The target was a bacterial thioesterase.

Target sequence: MFLKEFEIRWNDLDANRHLANISFLSFASDTRMKFLKNIGLSHSTLMKLSIGPVVFNEHLFYFKEILPDEKIKVSFELAALSKDGTFFEFEHNYYNDKGENLARCEMSGGWINLKSRKLTSLPKDILKKFQISNKTSSFKEITSKDTRRWNREPKNLDK

Starting binder: QSKYDRFYEFAERNPHDKEKMKAFLRAIRTDREFLAVFGLTGPLTEKDIDEFADMAMYLYNSNF

Predicted complex (target, then binder):
Amino acid sequence: MFLKEFEIRWNDLDANRHLANISFLSFASDTRMKFLKNIGLSHSTLMKLSIGPVVFNEHLFYFKEILPDEKIKVSFELAALSKDGTFFEFEHNYYNDKGENLARCEMSGGWINLKSRKLTSLPKDILKKFQISNKTSSFKEITSKDTRRWNREPKNLDK
Amino acid sequence: QSKYDRFYEFAERNPHDKEKMKAFLRAIRTDREFLAVFGLTGPLTEKDIDEFADMAMYLYNSNF
Repeated sequence: MFLKEFEIRWNDLDANRHLANISFLSFASDTRMKFLKNIGLSHSTLMKLSIGPVVFNEHLFYFKEILPDEKIKVSFELAALSKDGTFFEFEHNYYNDKGENLARCEMSGGWINLKSRKLTSLPKDILKKFQISNKTSSFKEITSKDTRRWNREPKNLDK
Repeated sequence: QSKYDRFYEFAERNPHDKEKMKAFLRAIRTDREFLAVFGLTGPLTEKDIDEFADMAMYLYNSNF
């Protein structure tokens, strides 16, 4: 299982001395980037390929309080992948040193070409590395229709 | 250490300053090793510099 370790700092806490929502998302993001680097998709490689990831949505679930000064381990788990790799869903589980599952982040996203800003597939070699990565028990192949299940439309402020 | 690796490290340290990224890219616009990474045969144009800076800005400032 891919895990990244973090230390809880004062900057990570909210006014009630709980881990702030923004810190959960930051830990998930850092874990995703470390995973990508580990499979050969560093920022430099992403620039060479002219591709970048985009987040469509993120969902946080809180199970147990995180204590100050704990070390937290955050997982990277593949929950869904489209056939050509364009669309993905990742799951991040947050663990203390006792192995208790304290929280979960679920996210949905896709790859874009950085020049056109349009959705794009993964190169075959990269796609294979995702396909062999650690998966959730509920892992499934998806299409673009599956990523639209949270169908939300913007409402601009009238002036 | 290649100029490409140096640009990457520079961008990581200055992720919000597109003009500094562009200045760096102008200074290396004729670097053969950098150009070869992207399959370019001539010096970086101002359009190339703007596009490379935009890509670096995206990667370091995305919500991902």

All structures and binding outcomes here were predicted from models of the complex, and none was measured.

The paired edits Y4L and F38V, in binder helices 1 and 3, were predicted to be highly unfavorable. Y4 had hydrogen-bonded to the backbone of target S44 and rested against S44 and K48, while F38 grazed target M47 and K48. The variant could not be placed reliably, and neither edit could be blamed alone. The starting binder remained the template, the design against which the next variant was judged.

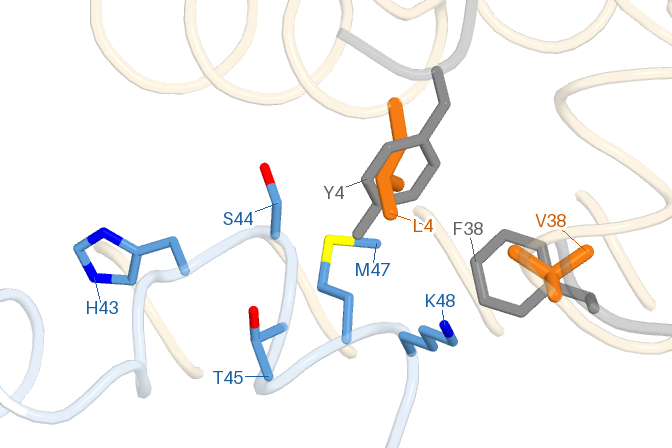
Y4L and F38V near target H43, S44, T45, M47 and K48, with old side chains gray, new ones orange and target residues blue. Each close-up shows one of several predicted models, with close polar atoms joined by dashes; some don't hold up in repeat predictions, and the text doesn't count them.

V37I, in helix 3, ranked better than the template and was carried forward. Isoleucine touched target K48 more lightly than valine had, but binder Y4 gained contact with target M47, and binder F38 with K48. The extra methyl group may have helped by settling its neighbors.

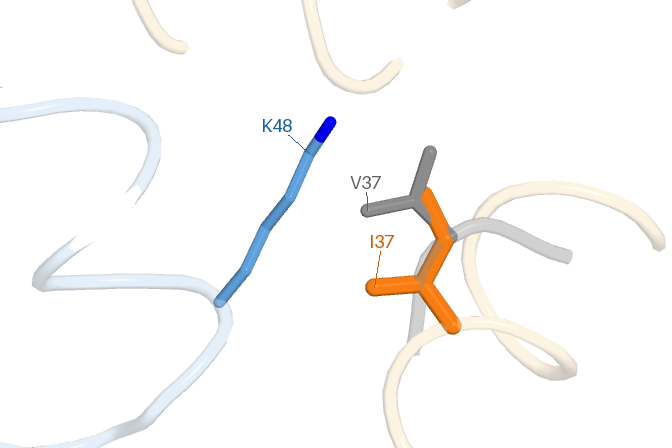
V37I beside target K48.

With Y4F, the binder was expected to be an essentially unchanged partner, and the template kept its tyrosine. Removing the hydroxyl ended the hydrogen bond to target S44, yet the ring still lay against S44, M47 and K48. The ring evidently mattered more than the bond.

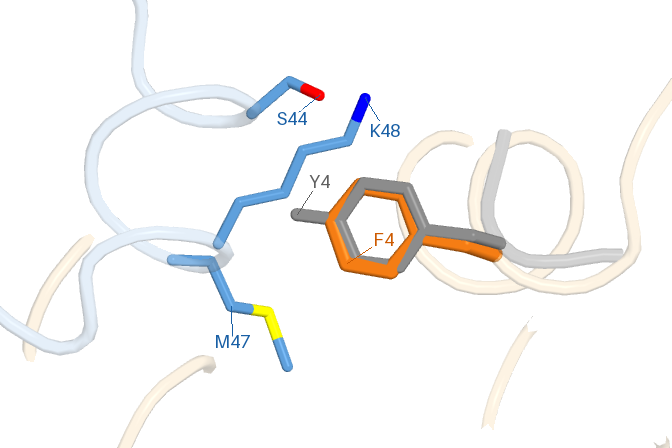
Y4F with target S44, M47 and K48.

Under I37Q, predicted affinity moved downward. Glutamine skimmed target K48 as isoleucine had, but binder Y4 lost its hold on target M47 and K48. New contacts elsewhere, including a hydrogen bond from binder Y60 to target H43, did not compensate. A polar side chain here perhaps gave less support to the surrounding packing.

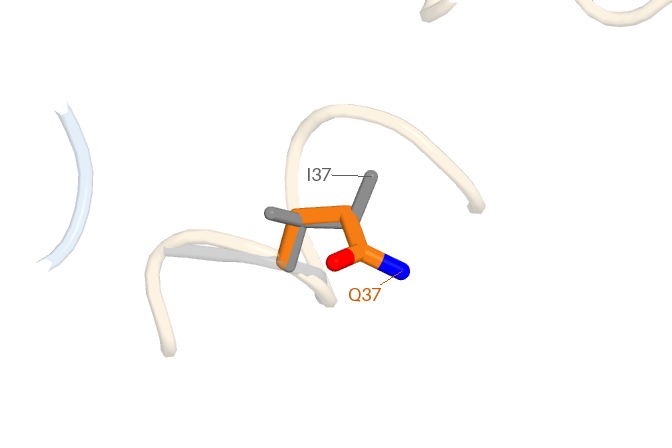
I37Q, with the old binder laid onto the new pose and no target residue near enough to draw.

The model suggested that L59N, in helix 4, severely hindered recognition. Leucine had nestled among target L46, M47 and L114 while its backbone hydrogen-bonded to target H43. With asparagine, no dependable binding mode emerged. Although similar in size, the amide was probably too polar for such hydrophobic surroundings.

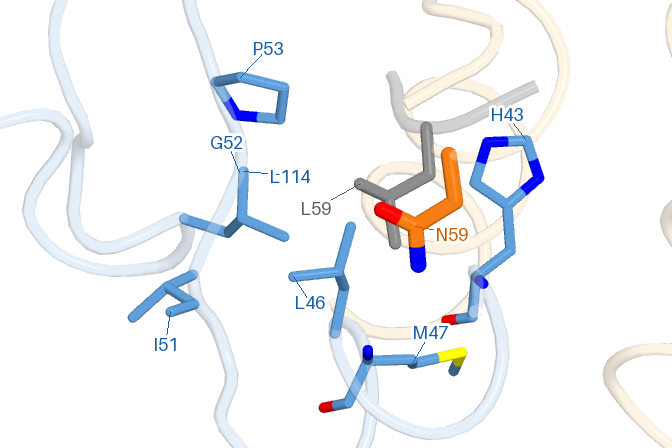
L59N laid onto the template's pose, among target H43, L46, M47, I51, G52, P53 and L114.

F64L, at the binder's C-terminus, was computed to be unfavorable. Leucine kept the backbone hydrogen bonds to target S29 and R32 and the contacts with R32, M33 and P53, but fell short of L36, V55, F88, F90 and M107. Binder Y58 also parted from target I112. The smaller side chain apparently left a hydrophobic pocket underfilled.

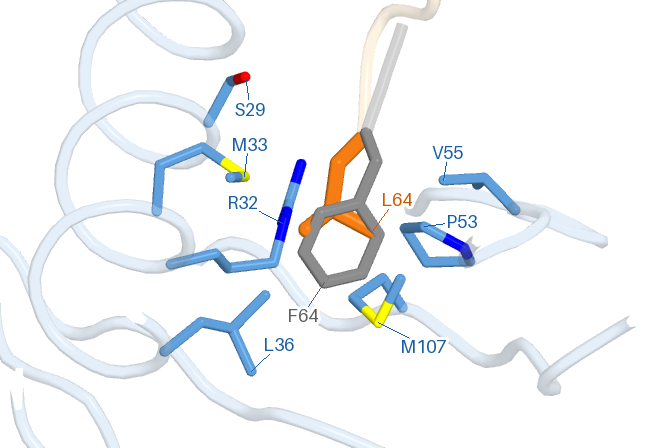
F64L among target S29, R32, M33, L36, P53, V55 and M107.

Against the template, F52Q in helix 4 fared far worse. The phenyl ring had leaned on target M47, and the glutamine variant had no trustworthy placement. Aromatic rings pair well with methionine's polarizable sulfur, and this one may also have braced the binder's own helices.

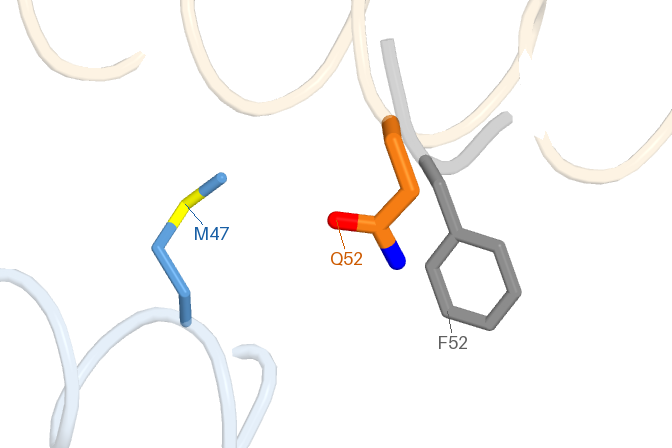
F52Q beside target M47.

Introducing E51L into helix 4 gave a partner predicted to bind more tightly, and this became the template. Glutamate had made no lasting contact with the target, whereas leucine lay against target K115, and binder L59 added packing against target H43. Lysine's charge sits at the end of a hydrocarbon chain, which plausibly offered leucine a nonpolar surface.

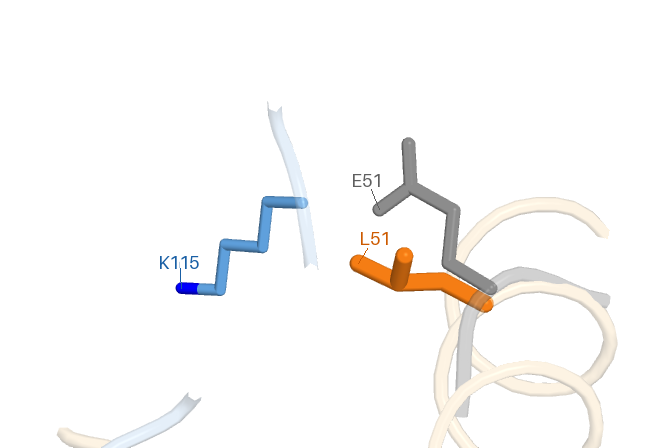
E51L beside target K115.

Modeled affinity fell sharply under F7Q, in helix 1. Phenylalanine had pressed against target M47, which glutamine scarcely reached. Binder Y4 also lost target K48, and binder L59 lost both its hydrogen bond and its packing with target H43. The spread of these losses suggested that the ring helped seat helices 1 and 4 together.

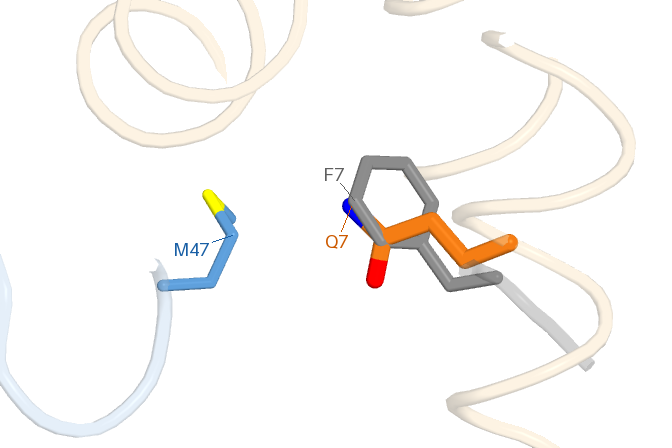
F7Q beside target M47.

In the model, Y4N hindered recognition. The short amide only brushed target S44, giving up tyrosine's hydrogen bond there and its contact with target K48. Elsewhere, binder Y60 gained a hydrogen bond to target H43, and binder F64 lost one to target R32. Asparagine seemingly lacked the reach and surface of a ring.

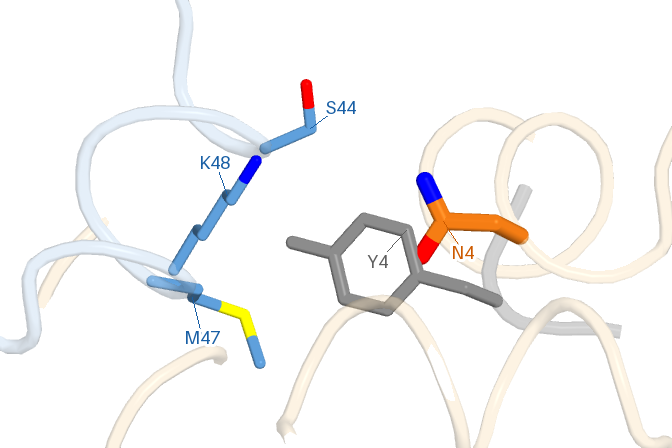
Y4N with target S44, M47 and K48.

The prediction for M55G, in helix 4, was strongly unfavorable. Methionine had spanned target M47, S50 and L114, but glycine retained only a faint contact with L114, and the hydrogen bond from binder L59 to target H43 disappeared. Besides removing a hydrophobic side chain, glycine may have loosened the helix.

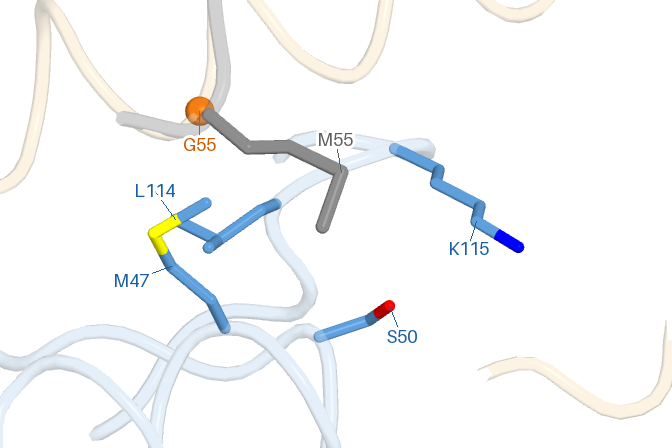
M55G with target M47, S50, L114 and K115.

Y4I ranked far below the template. Isoleucine hardly met target S44 and kept neither tyrosine's hydrogen bond nor its contact with target K48, while binder L59 stopped packing against target H43. Since phenylalanine had been tolerated, the position appeared to need a flat ring more than hydrophobicity alone. The contacts did not explain why isoleucine cost more than asparagine.

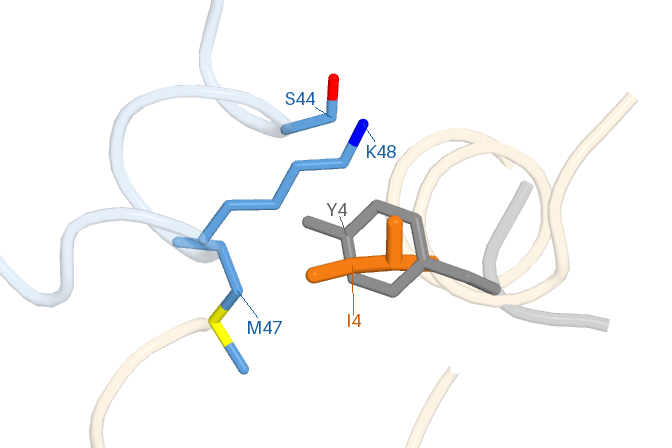
Y4I with target S44, M47 and K48.

Carrying F52W, the binder was predicted to be a much looser partner. Where phenylalanine had contacted target M47, tryptophan yielded no credible complex. Together with the glutamine result, this implied a closely fitted site that accepted neither a polar chain nor a larger ring system.

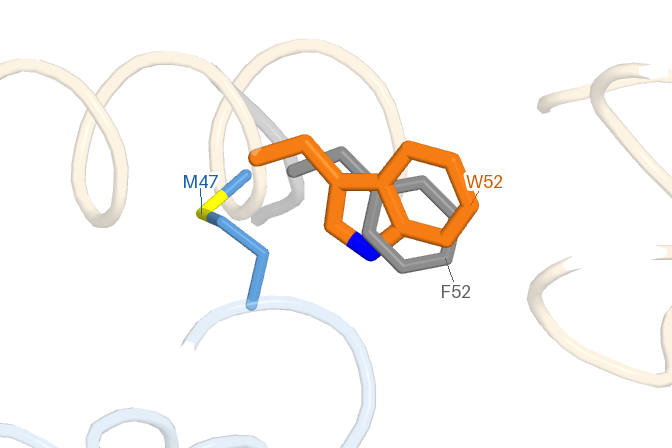
F52W beside target M47.

Under Y8T, in helix 1, computed affinity rose markedly, and the variant became the template. Tyrosine had touched target H43 and S44, whereas threonine touched only S44. Binder Y4 gained a hydrogen bond to the backbone of target K48, although binder F64 lost target M107. Removing the bulky ring may have let helix 1 sit more comfortably, but the contacts alone did not account for so large a gain.

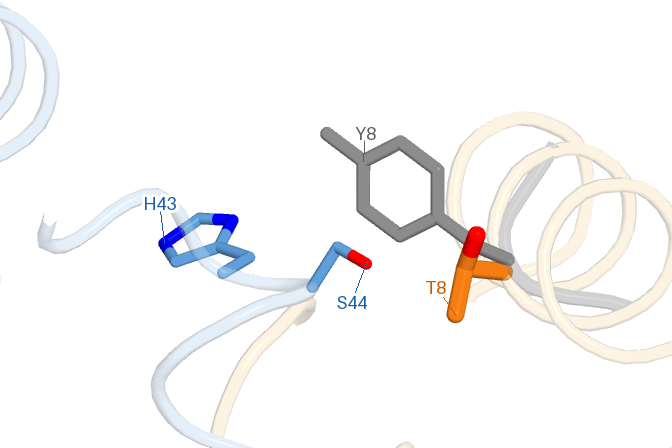
Y8T with target H43 and S44.

Modeling indicated that F64N greatly impaired recognition. Phenylalanine had occupied the pocket lined by target M33, L36, P53, V55, F88 and F90, and the variant found no convincing position. A small amide would be expected to fill that space poorly and to pay heavily for shedding its water.

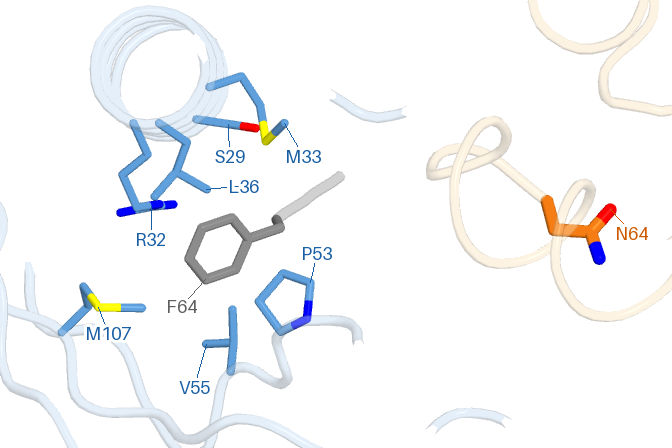
F64N laid onto the template's pose, among target S29, R32, M33, L36, P53, V55 and M107.

F64Q was also predicted to be highly unfavorable. Glutamine's additional methylene did not replace the ring's contacts in the pocket, and the binding geometry was again uncertain. Leucine's milder penalty suggested that this site needed nonpolar character first and sufficient bulk second.

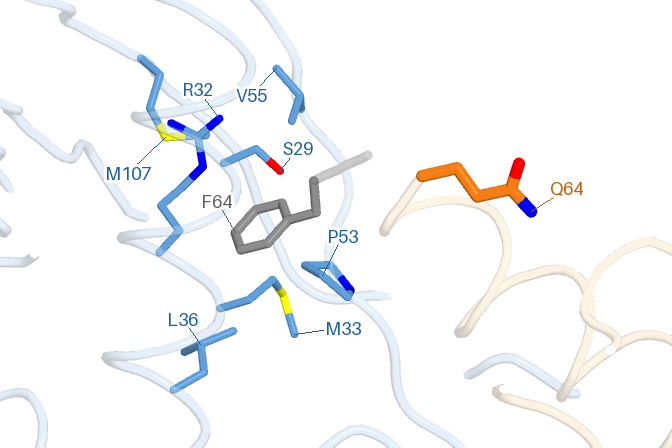
F64Q laid onto the template's pose, among target S29, R32, M33, L36, P53, V55 and M107.

I37T came out worse than the template. Both side chains contacted target K48, and binder Y58 even gained packing against target P53, so the contacts offered no clear cause. As with glutamine, the result was consistent with a preference for a nonpolar residue here.

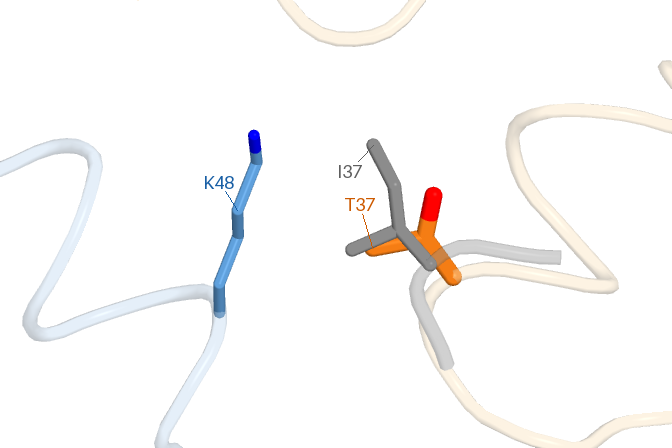
I37T beside target K48.

With Y4F and T8M together, the binder was predicted to be a tighter partner, and both edits were kept. F4 gave up the hydrogen bonds to the backbone of target S44 and K48 but still lay against both residues and added M47. M8 reached beyond threonine's contact with S44 to target H43 and M47. Binder Y58 gained packing against target P53 and binder F64 regained target M107, while binder F7 lost M47. The earlier neutrality of Y4F hinted that the flexible methionine contributed, but T8M was never tested alone.

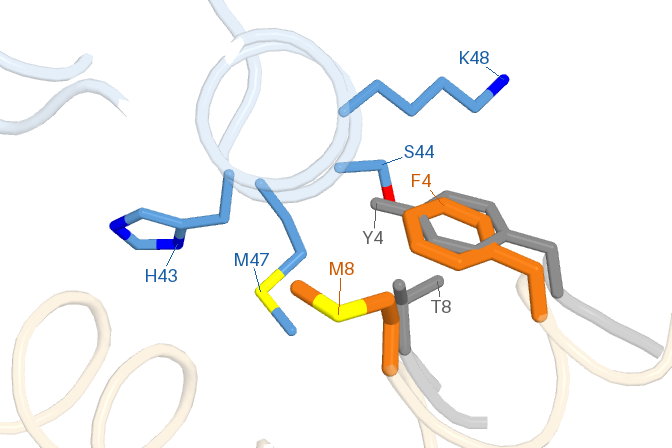
Y4F and T8M with target H43, S44, M47 and K48.

This last variant was the best overall. It differed from the start by Y4F, Y8M, V37I and E51L, ranked far above it, and had a confidently modeled interface.

Final binder: QSKFDRFMEFAERNPHDKEKMKAFLRAIRTDREFLAIFGLTGPLTEKDIDLFADMAMYLYNSNF

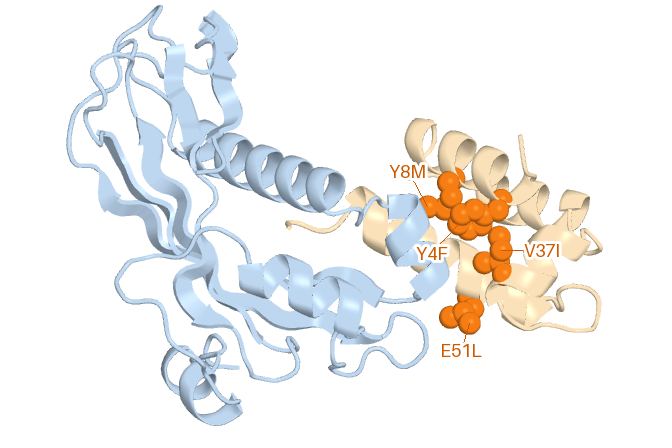
The final complex, with the target pale blue, the binder pale orange and the side chains that differ from the start as orange spheres.

The predictions favored a binder that filled the target's hydrophobic pocket and surrounded target M47 with nonpolar side chains. The pocket was best served by phenylalanine at binder position 64. In helix 4, F52, M55 and L59 carried the packing around target M47 and L114, and leucine at 51 extended it to target K115. Binder Y58 and Y60 also made contacts but were never varied. In helix 1, the models preferred an aromatic ring at 4, with or without a hydroxyl, phenylalanine over glutamine at 7, and threonine or, alongside F4, methionine over tyrosine at 8. Isoleucine did best at 37, next to target K48.

The predictions counted against polar replacements at binder positions 7, 37, 52, 59 and 64, glycine at 55, and nonaromatic residues at 4. Shape also mattered among hydrophobic residues: tryptophan appeared too large at 52, and leucine too small at 64.